Fitting a Helical Minibinder to a CBS Domain Protein

How do you cover a surface where oily side chains lie right beside charged ones? A binder has to bury the first kind without stranding the second. That was the problem posed by this site on a CBS domain-containing protein from Methanobacterium.

The target sequence: MDVKEIMIEGVETIDEDENLEIALKKSTEEGEGGSLIVEHDGEVVGIITTWDVLEEIGNDRNLKDIKVQDAMETHLVTIHTDDTIEHAAKEMVDHGIWRLPVEEAGQIVGIVSATDILVNRIRKIM

The starting minibinder, 79 residues long: HLSRPERVEIRILIYATRLLIRELLEIYLAIKELEEEEEENEENEEKIKEYEEEFQELLAILIEVQRLMFEYVKEVANQ

Computed backbone of the complex, before any changes:
Amino acid sequence: MDVKEIMIEGVETIDEDENLEIALKKSTEEGEGGSLIVEHDGEVVGIITTWDVLEEIGNDRNLKDIKVQDAMETHLVTIHTDDTIEHAAKEMVDHGIWRLPVEEAGQIVGIVSATDILVNRIRKIM
Amino acid sequence: HLSRPERVEIRILIYATRLLIRELLEIYLAIKELEEEEEENEENEEKIKEYEEEFQELLAILIEVQRLMFEYVKEVANQ
Repeated sequence: MDVKEIMIEGVETIDEDENLEIALKKSTEEGEGGSLIVEHDGEVVGIITTWDVLEEIGNDRNLKDIKVQDAMETHLVTIHTDDTIEHAAKEMVDHGIWRLPVEEAGQIVGIVSATDILVNRIRKIM
Repeated sequence: HLSRPERVEIRILIYATRLLIRELLEIYLAIKELEEEEEENEENEEKIKEYEEEFQELLAILIEVQRLMFEYVKEVANQ
């Protein structure tokens, strides 16, 4: 099964200079546990998730005072739409990351998550 | 906003999520490796069955942990 079959299509973005309150609102607009691609001057510089924002709340931080760039993941590992979900799972384990930007033709076209891979396994058994 | 016990719980839930996801991905990959072996045998079939049972149990826990974390997200977003 290829990554494109289970990825979340499309890219929601945020600028690295925005604050985490804006990140929280944007990441939750599409549903639970959303992810945002972080940009600076049109260049991809990171990824931030609802869980990254929640972690700052757990550390008693004021979200208005924290910039996205200070909380985002900058160790970007991308995967291709035609890669297998097993390869994506291996990349996630090897790098200790649970969401990968998905590329095609040099463009980020979606995001695949560990939870999507894991839930897909149960649906195939059923 | 949130009390100290609530903030501690959030940190615990995030840590548990990371451990559960790693373990679940490792089980997933172990199952796939056994399924791809050329030699089918009863030992591999039994190992796969044991992994599937553990996978289902841990995945149910992960889903509940993530639900609890999202309840905190909603509480904060509504303030």

All structures and binding effects here were computed, and would need experiments to confirm them. Each design was made from the template, meaning the best binder up to that point.

The first design was L2Y+R22L+L24Y+I31M. Binder loop residue L2 touched target I57. On helix 1, R22 met target V93 and W98, L24 met target L118, and I31 grazed target R121. The mutations severely compromised predicted affinity. No reliable binding mode emerged, and the blame could not be divided.

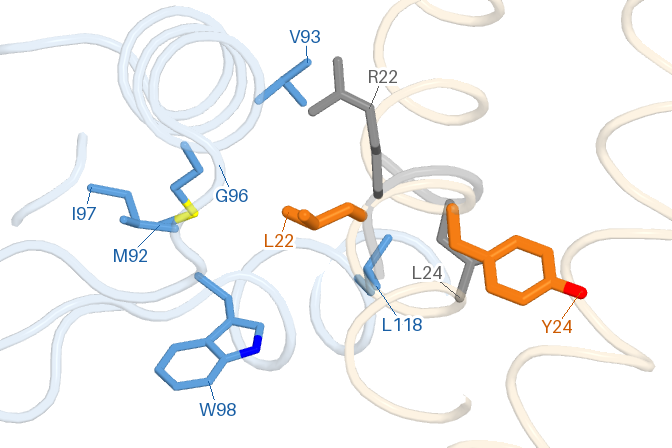
R22L and L24Y near target V93, W98 and L118, with old side chains gray, new ones orange and target residues blue. Throughout, dashed lines are the polar contacts of just the one model drawn; only those that persist from model to model count as bonds in the text.

In I10T+L25A+Y72M+V76A, the original L25 nestled among target A89, M92, V93, W98, A114 and L118, while the other three lay around target L24, L54, I57 and G58. Placed in the template, this set shifted predicted binding very unfavorably. The complex could not be modelled with confidence, perhaps because so much nonpolar surface had gone.

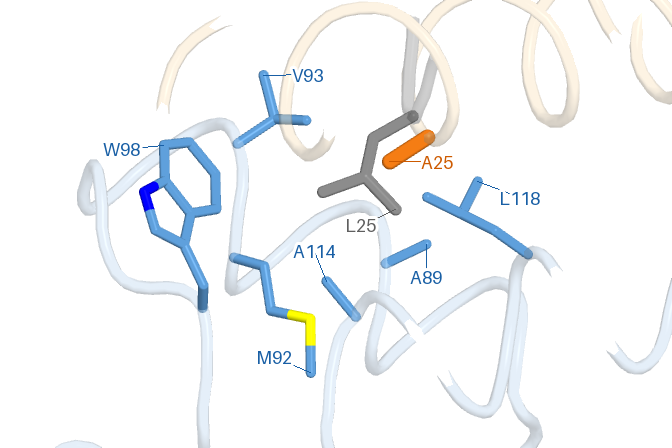
L25A, laid onto the earlier pose, among target A89, M92, V93 and W98.

L29V shortened a helix 1 leucine resting on target E86, A89 and K90. Here's what it did: it sharply lowered predicted affinity. Valine no longer reached E86, and binder R22 lost its hydrogen bond to the target V93 backbone. The shorter, beta-branched side chain may have seated the helix less well.

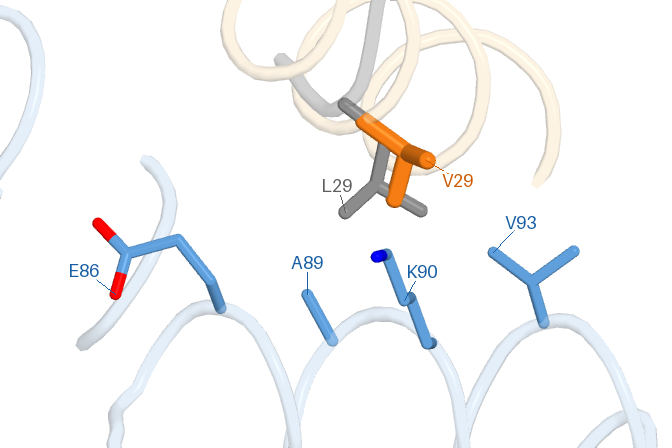
L29V beside target E86, A89 and K90.

Next came I21F+L25F+E26P+V76I. The first three positions covered the patch around target V93 and W98, and V76 touched target L24 and I57. This binder underperformed the template in modelled binding. Both phenylalanines added contacts, but position 26 lost target V93, and binder R22, Y28 and L29 each gave up an interaction. Crowding, or a proline distorting the helix, could have been responsible.

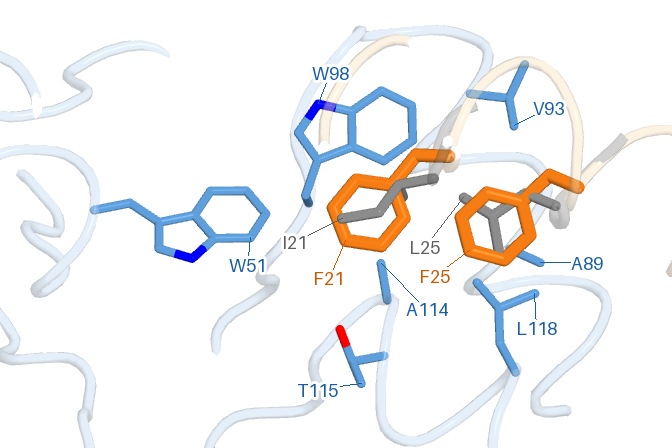
L25F and I21F near target W98, A114 and L118.

L24Y alone replaced the binder leucine lying against target L118. By prediction, it left the binder holding on far less tightly. No dependable pose remained, suggesting that a bulky, polar-tipped ring did not fit there. This mutation could by itself have accounted for the first design's result.

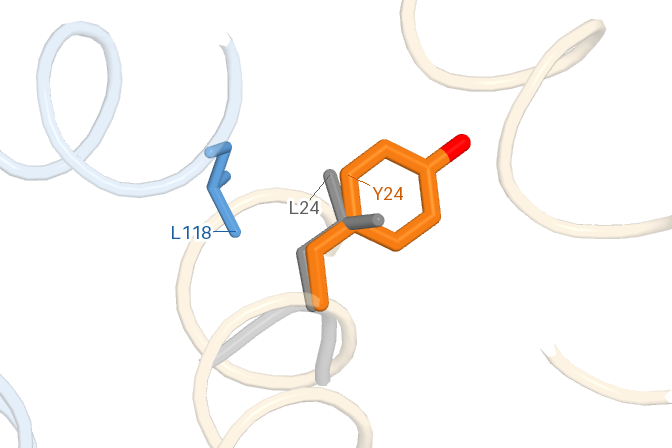
L24Y beside target L118.

On helix 2, E52F replaced a glutamate that formed a salt bridge with target R121. The mutation compromised computed affinity. Phenylalanine leaned on target R121 and I122, while binder Q56 lost its contact with I122. The new packing apparently could not repay the lost charge pair.

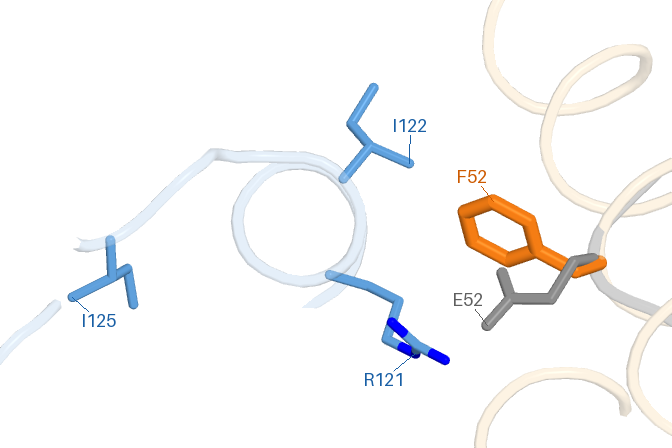
E52F near target R121, I122 and I125.

R11D changed a helix 1 arginine that hydrogen-bonded to the backbone of target G58. In the template, it shifted predicted binding steeply downward. The model found no convincing placement. Aspartate cannot donate a hydrogen bond to a backbone carbonyl, and nearby target acids may have repelled it.

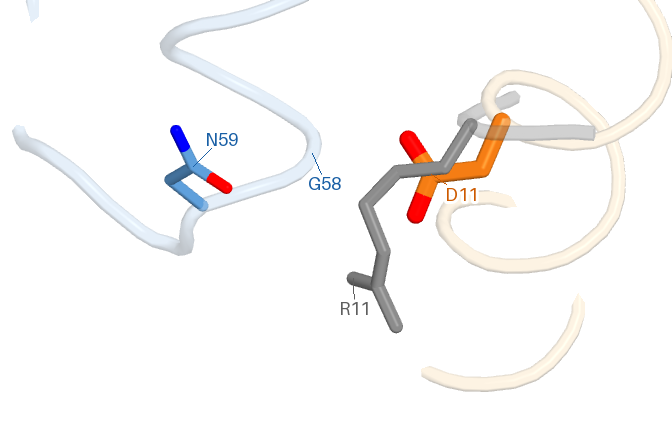
R11D beside target G58 and N59.

R18E+I31V+E52L+Y72F altered two salt bridges, binder R18 to target E55 and binder E52 to target R121; I31 and Y72 only brushed the target. The effect was a large drop in predicted affinity. F72 settled against target L54, but both bridges vanished, a plausible cause that this combination could not isolate.

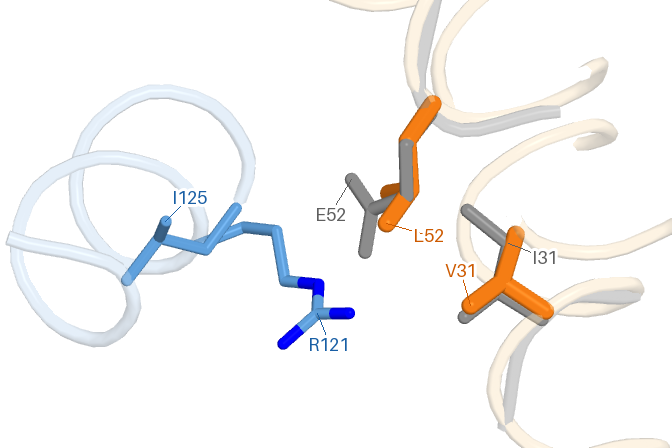
E52L and I31V near target R121 and I125.

R7K exchanged an arginine early in helix 1 that touched target G58 and paired with target D60. The binder carrying it outperformed the template in predicted binding. Lysine kept the same contacts, and binder I14 picked up target W51, though so small a difference hardly explained the gain. This design became the template.

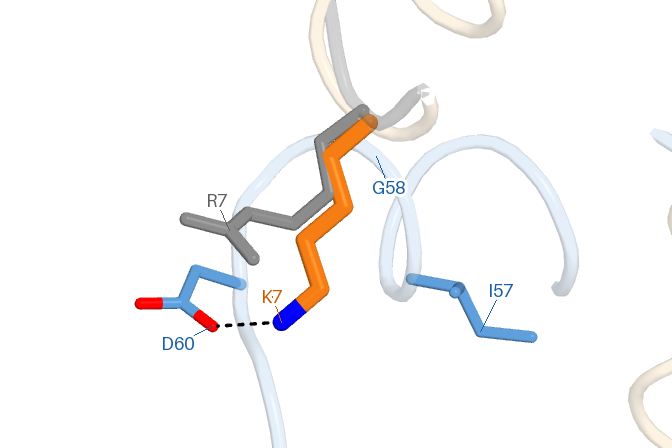
R7K beside target G58 and D60.

F70M replaced a helix 2 ring lying against target E32 and W51. It probably left binding about as tight, according to the computation. Methionine kept only W51, which may have been the contact that mattered. The template stayed as it was.

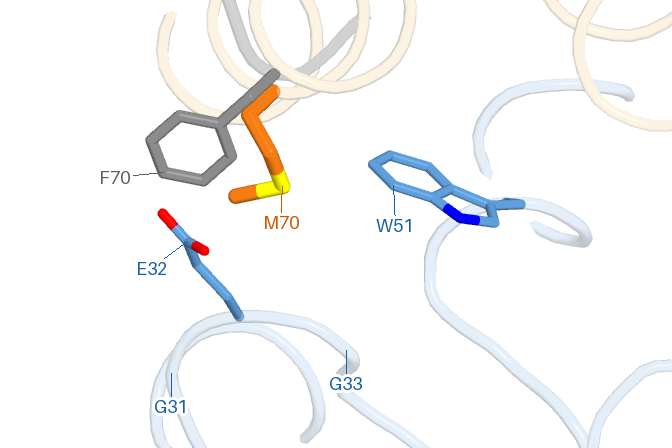
F70M near target E32 and W51.

L29F enlarged the leucine that faced target E86, A89 and K90. The mutation badly compromised predicted affinity. Phenylalanine missed E86, and binder R22 came away from target V93 and W98. With both a smaller and a larger residue disfavored, this position seemed to need leucine's particular shape.

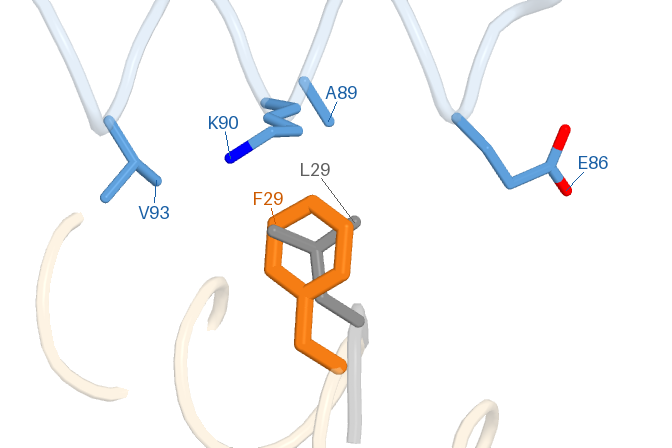
L29F beside target E86, A89, K90 and V93.

E52Y+L59K+L62F+F70L ran along helix 2. E52 had paired with target R121, L59 touched target L118 and I122, L62 skimmed target T115 and L118, and F70 met target E32 and W51. Introduced into the template, these mutations shifted modelled binding very unfavorably. The binder moved, and none of the new residues held a steady contact. Putting lysine's charge against a nonpolar patch was one likely cost.

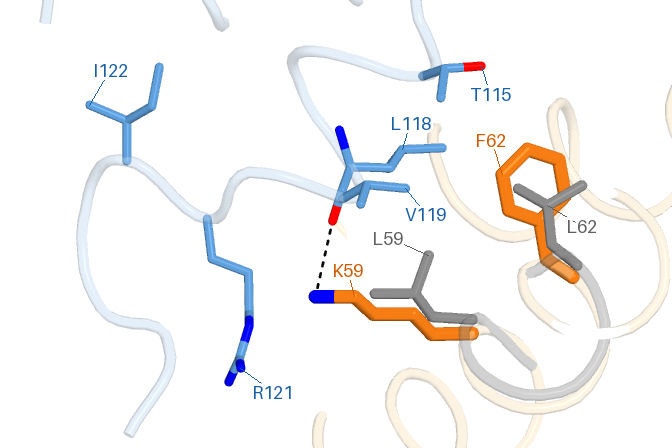
L59K and L62F near target T115, L118 and I122.

I14Y changed a helix 1 isoleucine touching target W51 and E55. What did it do? It lowered predicted affinity. Tyrosine made new hydrogen bonds to target D52 and E55, but binder R18 lost its salt bridge to E55. The ring may have displaced a more valuable partner.

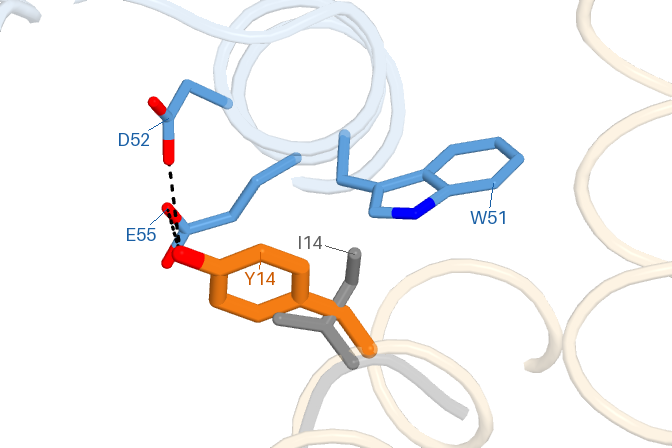
I14Y beside target W51, D52 and E55.

Y28R replaced a helix 1 tyrosine that hydrogen-bonded to target E86 and lay against target A89, I117 and R121. This binder fell far short of the template in computed binding. It adopted a different pose, with the arginine pairing with target E21 and touching target L24, I57 and L63. The aromatic ring had presumably helped anchor the original arrangement.

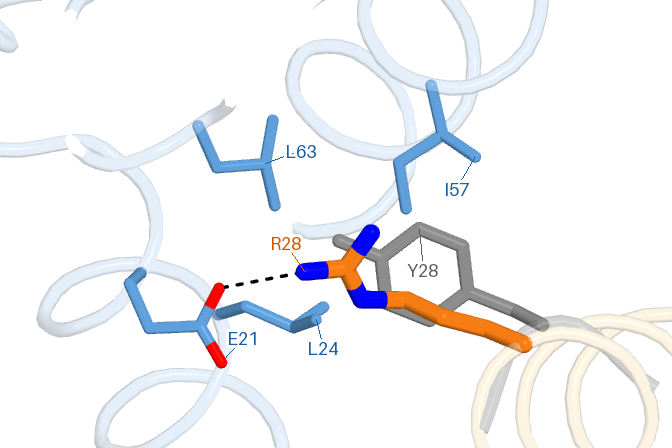
Y28R, with the old binder laid onto the new pose, near target E21, L24, I57 and L63.

Then came I14V+T17D+K32D+F70M. I14 touched target W51 and E55, T17 had no steady partner, K32 paired with target E86, and F70 met target E32 and W51. Together, the mutations were predicted to leave the binder holding more tightly. V14 kept E55, D17 grazed W51, and M70 lay across target E32, G33 and W51. D32 traded a salt bridge for a like charge beside E86, so the contacts did not readily explain the gain. F70M alone had been neutral, and no single mutation could be credited. All four entered the template.

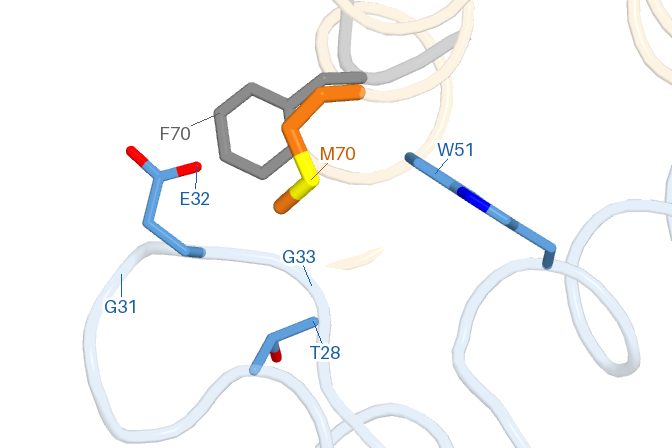
F70M near target E32, G33 and W51.

In I10Q+R18Y+E52R+M70Q, the old I10 rested on target L54 and G58, R18 and E52 paired with target E55 and R121, and M70 covered target W51. The mutations greatly compromised predicted affinity. No trustworthy complex appeared. Making nonpolar contacts polar while removing both charge pairs probably asked too much.

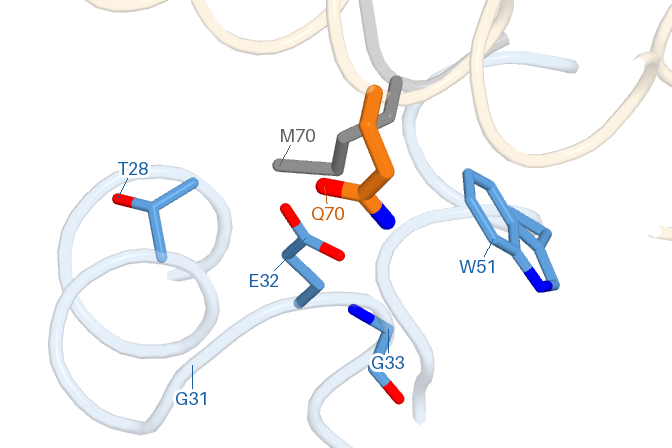
M70Q near target E32, G33 and W51.

V14L+Y28F+K74N+V76A involved both helices. V14 touched target E55, Y28 hydrogen-bonded to target E86, K74 grazed target G31, and V76 met target L24 and I57. Placed in the template, the set left predicted binding about where it was. L14 added target W51 and L54, F28 lost the hydrogen bond but added target I85, and positions 74 and 76 loosened. Gains and losses may have cancelled, and the template was retained.

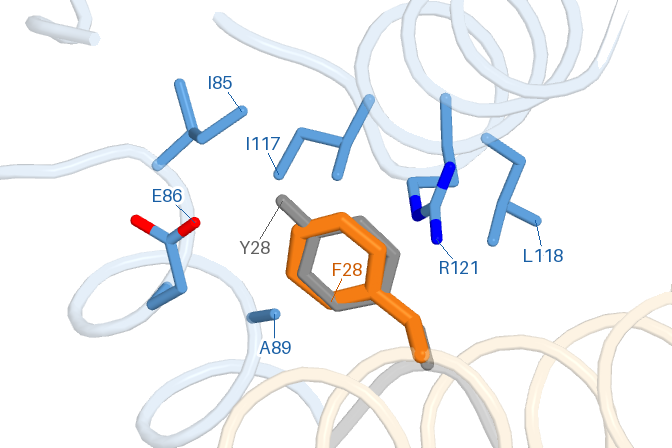
Y28F among target I85, E86, A89, I117 and R121.

The best design overall, predicted to bind better than the start, carried R7K+I14V+T17D+K32D+F70M.

Its sequence: HLSRPEKVEIRILVYADRLLIRELLEIYLAIDELEEEEEENEENEEKIKEYEEEFQELLAILIEVQRLMMEYVKEVANQ

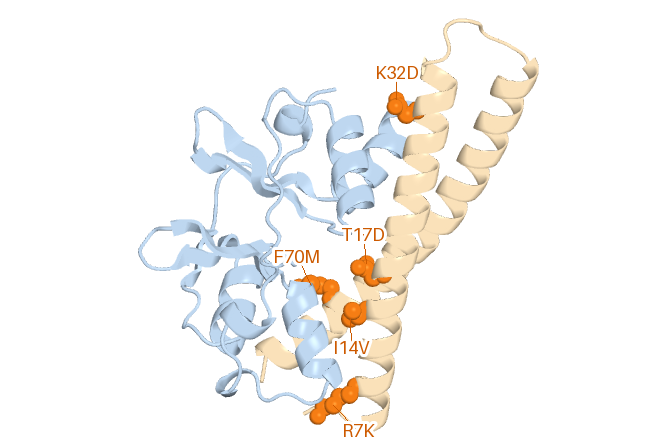
The final complex, target pale blue and binder pale orange, with side chains that differ from the start as orange spheres.

So what did this target want? The predictions favored a closely fitted nonpolar core. On binder helix 1, that meant leucines at 24, 25 and 29 against the target surface around A89, V93 and L118, with an aromatic ring at 28. On helix 2, binder F55 and L59 covered target L118 and I122, while M69, V73 and methionine or phenylalanine at 70 surrounded target W51.

Around that core, they favored lysine at binder position 7 for target D60, arginine at 11 for the target G58 backbone, arginine at 18 for target E55, and glutamate at 52 for target R121. Position 14 suited an aliphatic side chain, and the salt bridge at 32 was dispensable in the combination tried. The predictions argued against resizing the core leucines, putting charge into the nonpolar face, and trading the salt bridges at 18 or 52 for extra aromatic contact.